# Side-chain replacements in a minibinder against FlgB

The binder covers a largely helical surface of FlgB, a rod protein of the bacterial flagellar basal body. Aliphatic and aromatic side chains make up much of this surface, with polar and charged groups around them.

Target sequence: MLLDVTARYLVASLRTLARRQAALAGNLANAHTPGYARVDVDFGATLRAVWEDGSPDGVPAGGVAFLRADGTEVDPELEAVEVARTALQAMAVTALLSTKLEMLRSAILEGRR

Starting binder, 81 residues: SVKELVEEVAEMVGSEKIEKLLKSMQEKGVSDYWILWVAIQALMYSATGMSPEVVLKELKAELEKDKDDPDVKEILKLIDE

Backbone model:
């Protein structure tokens, strides 16, 4: 089943947030690794790349997620805050996606009556 | 539809300023791509507890990276109002 453009954006958003979670987890795991450079994901730039790539499923070919080493040391407390923020963002996007899918499900069920 | 998503985002964000921005973008004929981009970014910023003023500031900063795009120019004009 082909997702419409709004659902594709929401799926891409969740996948990007999952990638950010993985990056932040890696940063925490290496907080005491000498020379480890912190990495992050630029959410807005990643979504733009997904749209310009034209991927029908909203997943960029070759992982164009904007991972960047920002040159700072990992601060475990600040990293934990970013993990919590990313989780809040994922919950909000998940809620919006759930509402969108319920609207679609209701239309399908009514059409099959 | 993009209109339905805008309405849901406006409700979830709970900000008259963000709602007005999104609706103005639709009225001015901004492309669906940019309306979706702004709506999702605004939702995500708001979810982390940013005030509407901070949300608009962050949106403006990101949009300026694409300031040559005609739709982006219109959005930046709407934010400055």
């Amino acid at each position: 089943m082909l997702l419409d453009v709004t659902a594709r954006y929401l799926v891409a958003s969740l996948r990007t947030l999952a990638r950010r979670q993985a990056a932040l987890a890696g940063n925490l795991a290496n907080a005491h690794t000498p020379g480890y450079a912190r990495v992050d994901v630029d959410f807005g730039a990643t979504l733009r790349a997904v749209w310009e790539d034209g991927s029908p499923d909203g997943v960029p070919a070759g992982g164009v997620a904007f991972l960047r080493a920002d040159g700072t040391e990992v601060d475990p407390e600040l990293e934990a805050v970013e993990v919590a923020r990313t989780a809040l963002q994922a919950m909000a996007v998940t809620a919006l996606l759930s509402t969108k899918l319920e609207m679609l499900r209701s239309a399908i069920l009514e059409g099959r009556r | 539809s993009v209109k339905e998503l805008v309405e849901e985002v406006a409700e979830m964000v709970g900000s008259e300023k963000i709602e007005k921005l999104l609706k103005s973008m639709q009225e001015k004929g901004v492309s669906d791509y940019w309306i979706l981009w702004v709506a999702i970014q605004a939702l995500m910023y708001s979810a982390t507890g940013m005030s509407p003023e901070v949300v608009l500031k962050e949106l403006k900063a990101e949009l300026e990276k694409d300031k040559d795009d005609p739709d982006v120019k219109e959005i930046l004009k709407l934010i400055d109002e």

All structures and binding effects described here are computed predictions, and none is measured. Each variant is built from and compared with the template, the best design up to that point. Replacements always refer to the binder.

## L43I and M44V

In binder helix 3, L43 rests against target A92 and L96. M44 contacts target F43, Q89 and V93, with a backbone hydrogen bond to Q89. Replacing both weakens the modelled interaction, and the variant cannot be placed reliably. Short, β-branched side chains may lack the necessary reach.

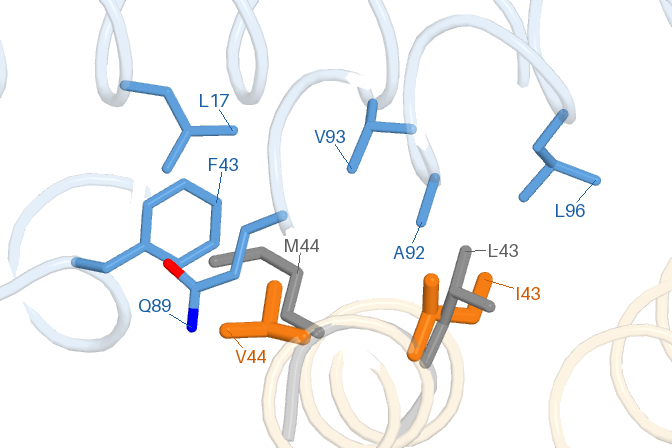
L43I and M44V, laid onto the template's pose near target F43, Q89, A92 and L96, with old side chains gray, new ones orange and target residues blue. Here and below, any dashes link polar atoms that lie close in one sampled model; the text follows the consensus of the predictions, so the two can differ.

## L43Y and M44S

The same positions, facing target A92, L96, F43, Q89 and V93, receive a large aromatic and a small polar residue. The variant is less likely to bind, by the model, and its pose is uncertain. Crowding by tyrosine or lost nonpolar contact at serine could be responsible.

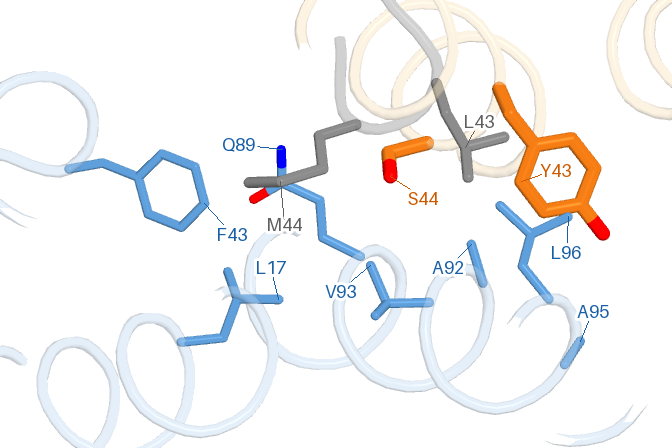
L43Y and M44S near target F43, Q89, A92, V93 and L96.

## V9Y

Binder V9, in helix 1, touches target L96. With tyrosine here, the modelled interaction gets much weaker. No dependable pose emerges, possibly because the ring cannot fit the space valine occupies.

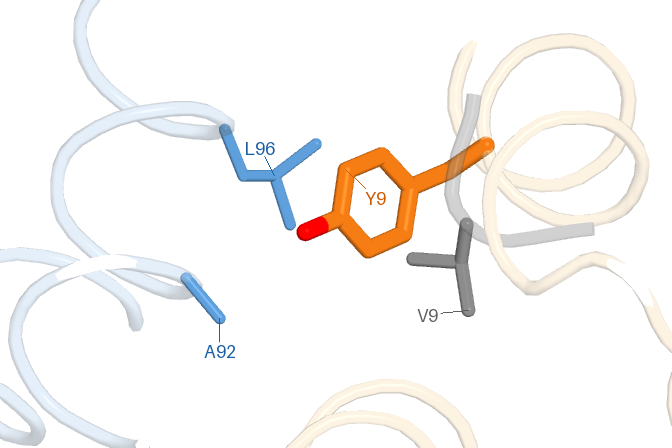
V9Y, laid onto the template's pose beside target A92 and L96.

## L5M

Binder L5, also in helix 1, meets target T6, L10 and L96. Methionine leaves the predicted likelihood of binding about the same, and the template stays. It keeps these partners, as suits a similarly sized nonpolar residue, although binder Y33 loses target Y9 and M44 loses its hydrogen bond.

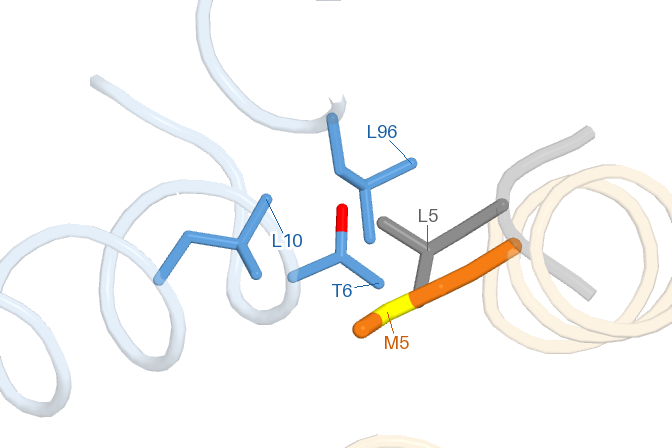
L5M among target T6, L10 and L96.

## M44T

This variant changes only M44, the partner of target F43, Q89 and V93. The modelled interaction weakens, with no reliable placement. Every shorter residue tried here accompanies a loss, suggesting that methionine's long nonpolar side chain matters.

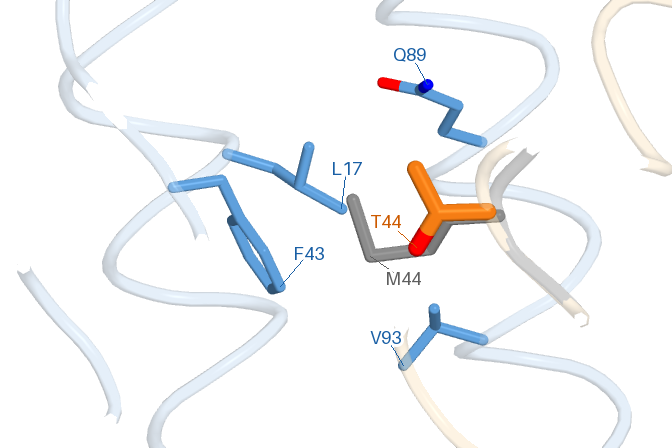
M44T, laid onto the template's pose near target F43, Q89 and V93.

## Y33F and W37T

In helix 3, binder Y33 lies against target Y9, R48 and W51, while W37 touches target G44. The double replacement is more likely to bind, by the model, and becomes the template. F33 keeps the same partners without a hydroxyl, and T37 hydrogen-bonds to target Y9. The new bond or the reduced bulk may help, but the two replacements' contributions are not separated.

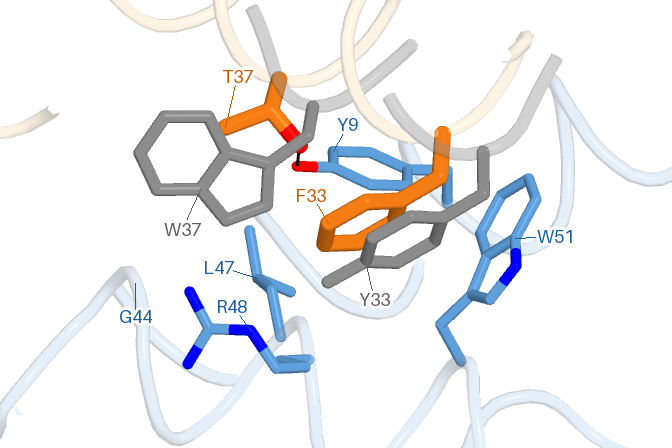
Y33F and W37T with target Y9, G44, R48 and W51.

## L36Q and L43I

Binder L36, in helix 3, contacts target T6, Y9 and W51, and L43 meets target A92 and L96. Together these replacements weaken the modelled interaction. Q36 gains a hydrogen bond to T6 but loses W51, while I43 only grazes its partners. The bond apparently does not compensate for the lost nonpolar contact.

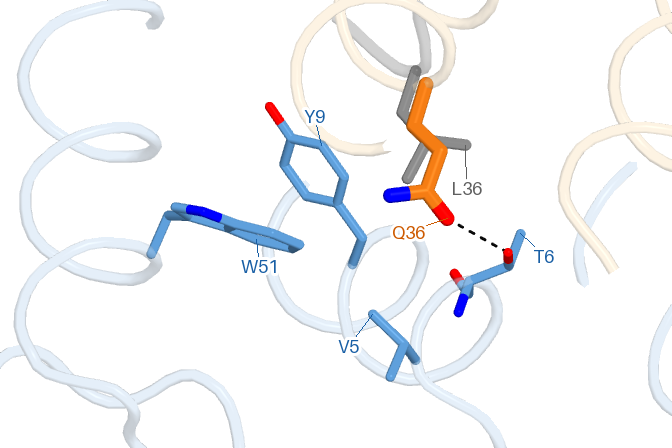
L36Q beside target T6, Y9 and W51.

## M12R

Binder M12, in helix 1, touches target L96 in the template. Arginine strengthens the modelled interaction and is carried forward. R12 lies along target A95 and L96, hydrogen-bonding to the A95 backbone and to T99. Its hydrocarbon stem probably preserves methionine's role while its charged tip reaches polar groups.

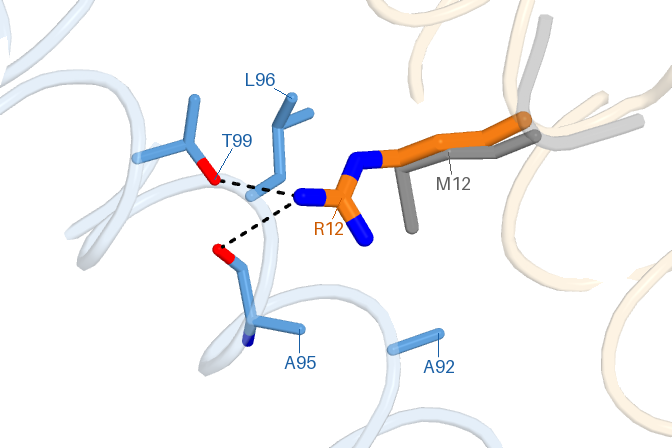
M12R beside target A95, L96 and T99.

## L36I and I40S

Binder L36 sits against target T6, Y9 and W51, and I40, one turn along, against target Y9 and L10. This variant is much less likely to bind, by the model. I36 retains its partners, but S40 scarcely reaches Y9 and L10, and R12 loses its bond to target A95. A poorly filled nonpolar site at serine is plausible, though isoleucine may contribute.

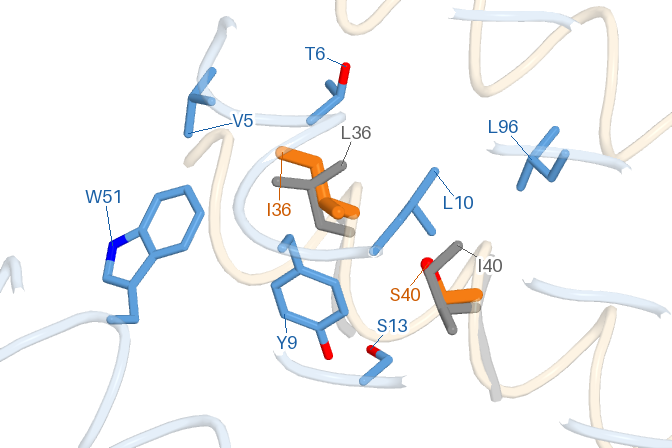
L36I and I40S with target T6, Y9, L10 and W51.

## L36E

Glutamate alone replaces the leucine that meets target T6, Y9 and W51. The modelled interaction becomes much weaker. E36 hydrogen-bonds to T6 but loses W51; binder R12 also loses target L96, and F33 loses target R48. Burying a charge near aromatic rings probably costs more than the bond returns.

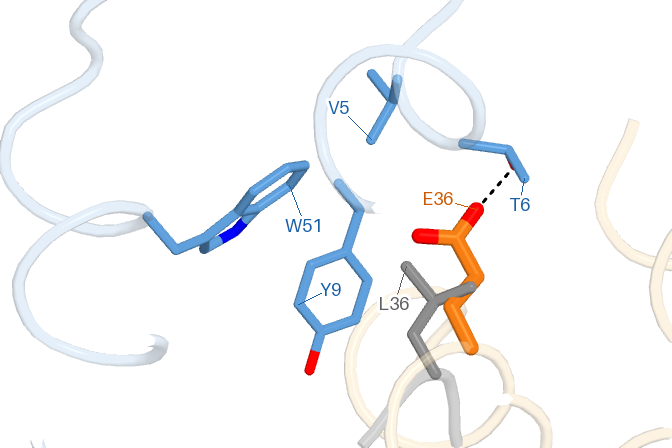
L36E beside target T6, Y9 and W51.

## F33W and L36D

Binder F33 contacts target Y9, R48 and W51, sharing Y9 and W51 with L36. By the model, binding is less likely after these replacements. W33 loses R48, and D36 trades W51 for a hydrogen bond to target T6, while binder T37 gains contact with Y9. The aspartate echoes the other polar residues tried here, although tryptophan's bulk may also matter.

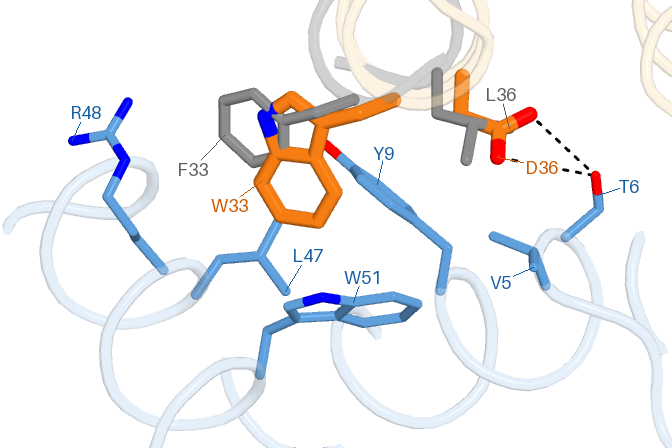
F33W and L36D with target T6, Y9, R48 and W51.

## L5F and Q41P

Binder L5 now contacts target T6 and L96, while Q41, in helix 3, only brushes target F43. The pair gives a weaker modelled interaction. F5 adds target L10, but P41 has no lasting contact. Binder L36 gains target V5 and loses W51, E8 loses target T99, and T37 loses its hydrogen bond. Proline may distort the helix, or phenylalanine may shift the fit.

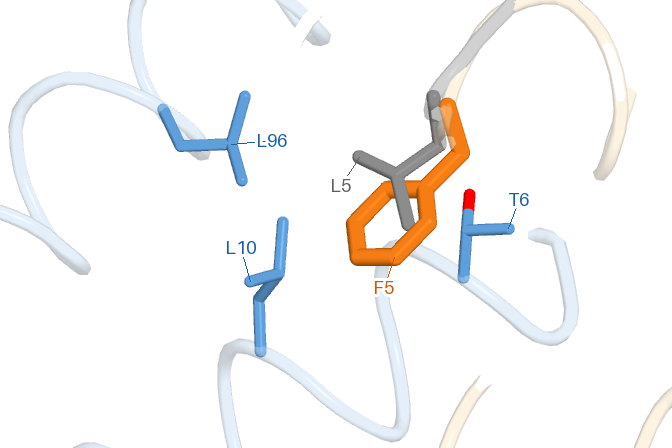
L5F among target T6, L10 and L96.

## F33Y and I40M

Binder F33, against target Y9, R48 and W51, reverts to tyrosine, and methionine replaces I40, against target Y9 and L10. The variant is less likely to bind, by the model. Both keep their partners and M40 adds target V93, but R12 loses its bond to target A95. These contacts do not clearly explain the decline.

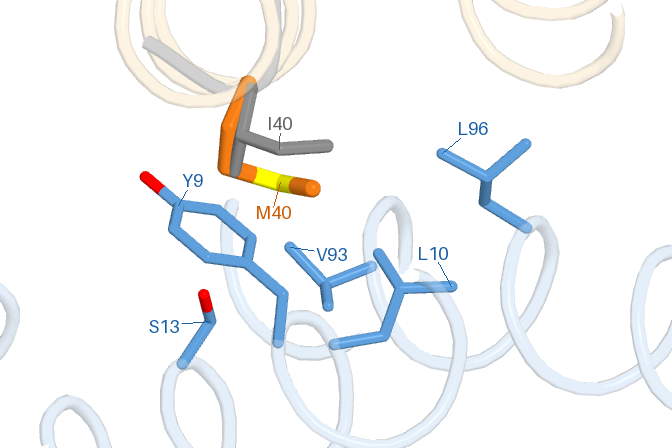
I40M near target Y9, L10 and V93.

## I40V and L43A

Both replacements shrink helix 3 side chains: I40 touches target Y9 and L10, and L43 touches target A92 and L96. The modelled interaction gets stronger, and this variant becomes the template. V40 keeps only Y9, A43 makes marginal contact, and R12 loses its bond to target A95. However, binder V2 gains a backbone hydrogen bond to target T6, Q41 settles against target F43, and K65 forms a salt bridge with target D42. Less bulk may let the binder seat better overall.

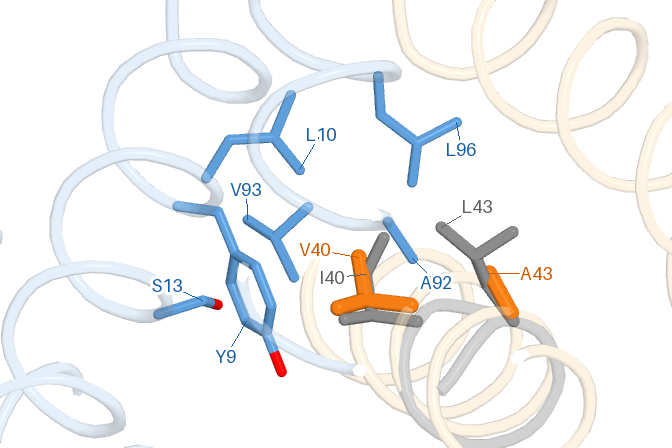
I40V and L43A with target Y9, L10, A92 and L96.

## T37M

Binder T37 hydrogen-bonds to target Y9. The modelled interaction is essentially unchanged with methionine, so threonine stays. M37 only skims Y9, while binder D69 gains a salt bridge with target R48. The hydrogen bond seems dispensable, or its loss is offset.

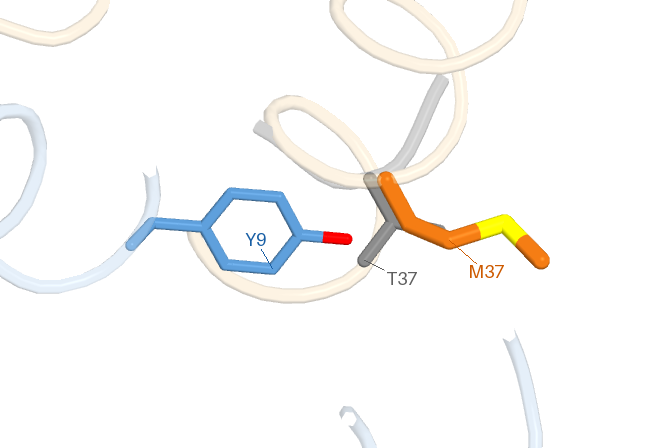
T37M beside target Y9.

## A10I

Binder A10, in helix 1, has no persistent target contact. With isoleucine, binding is about as likely, by the model, and the template stays. I10 also lies clear of the target, which probably explains the tolerance, although the bridge from binder K65 to target D42 disappears.

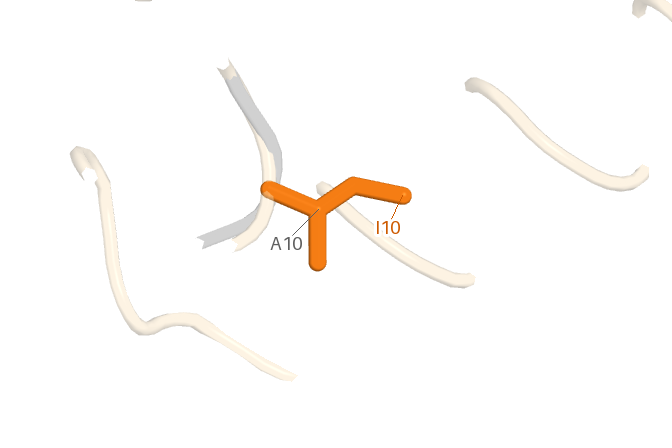
A10I, with no target residue close enough to be drawn.

## E4F

Early in helix 1, binder E4 forms a salt bridge with target K100 and touches M103. Phenylalanine makes binding more likely, by the model, and joins the template. F4 lies against target T99, K100 and M103, and binder S1 gains a backbone hydrogen bond to target T6. Covering methionine and lysine's hydrocarbon stem may be worth more than a salt bridge competing with water.

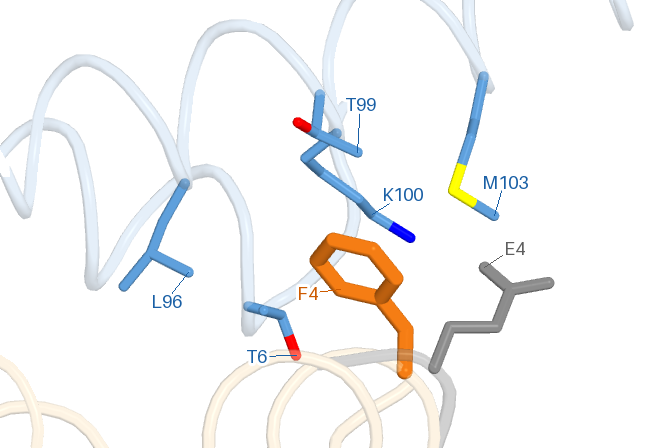
E4F with target T99, K100 and M103.

## V40F

Binder V40 touches target Y9. Phenylalanine here makes the modelled interaction much weaker. F40 additionally reaches target S13, F43 and V93, and F4 gains target T6. However, binder V9 loses target L96, F33 loses target L47, and Q41 loses target F43. The ring probably wedges the surfaces apart.

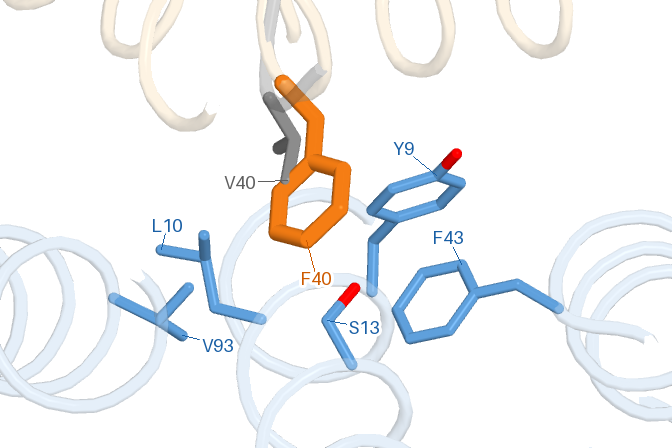
V40F among target Y9, S13, F43 and V93.

## The final design

The best design carries E4F, M12R, Y33F, W37T, I40V and L43A. It is far more likely to bind than the starting binder, by the model, and its interface is predicted with confidence.

Final sequence: SVKFLVEEVAERVGSEKIEKLLKSMQEKGVSDFWILTVAVQAAMYSATGMSPEVVLKELKAELEKDKDDPDVKEILKLIDE

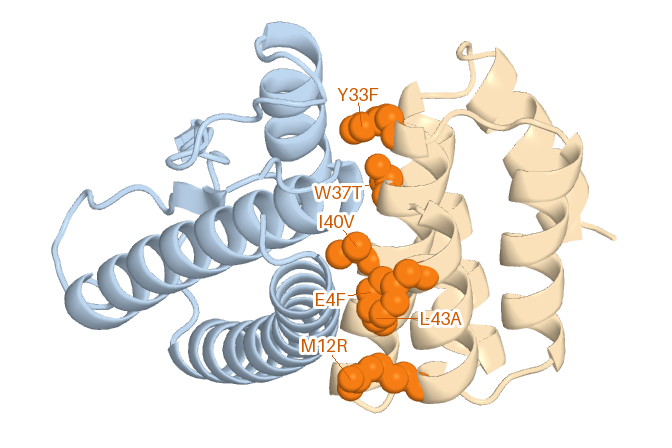
The final complex, with the target pale blue, the binder pale orange and side chains that differ from the start as orange spheres.

## What the predictions favor against FlgB

The predictions favor a mostly nonpolar interface carried by binder helices 1 and 3. In helix 1, an aromatic ring at position 4 covers target T99, K100 and M103. Leucine or methionine at 5 and a compact valine at 9 meet target L96. Arginine suits position 12, beside target A95 and L96, although its early hydrogen bonds do not persist in the final design.

In helix 3, F33 and L36 are favored against target Y9 and W51, and the long M44 against target F43, Q89 and V93. Valine at 40 and alanine at 43 are favored as a pair, while position 37 accepts threonine or methionine. Binder T48 extends the interface to target R85 and Q89, and D66 in helix 4 forms a salt bridge with target R48.

The predictions argue against aromatic bulk at binder positions 9 and 40, polar or acidic residues at 36, and short side chains at 44. Serine at 40 and proline at 41 are also suspect, though each appears only alongside another replacement. An added contact or hydrogen bond offers little predicted benefit when it disturbs the surrounding fit.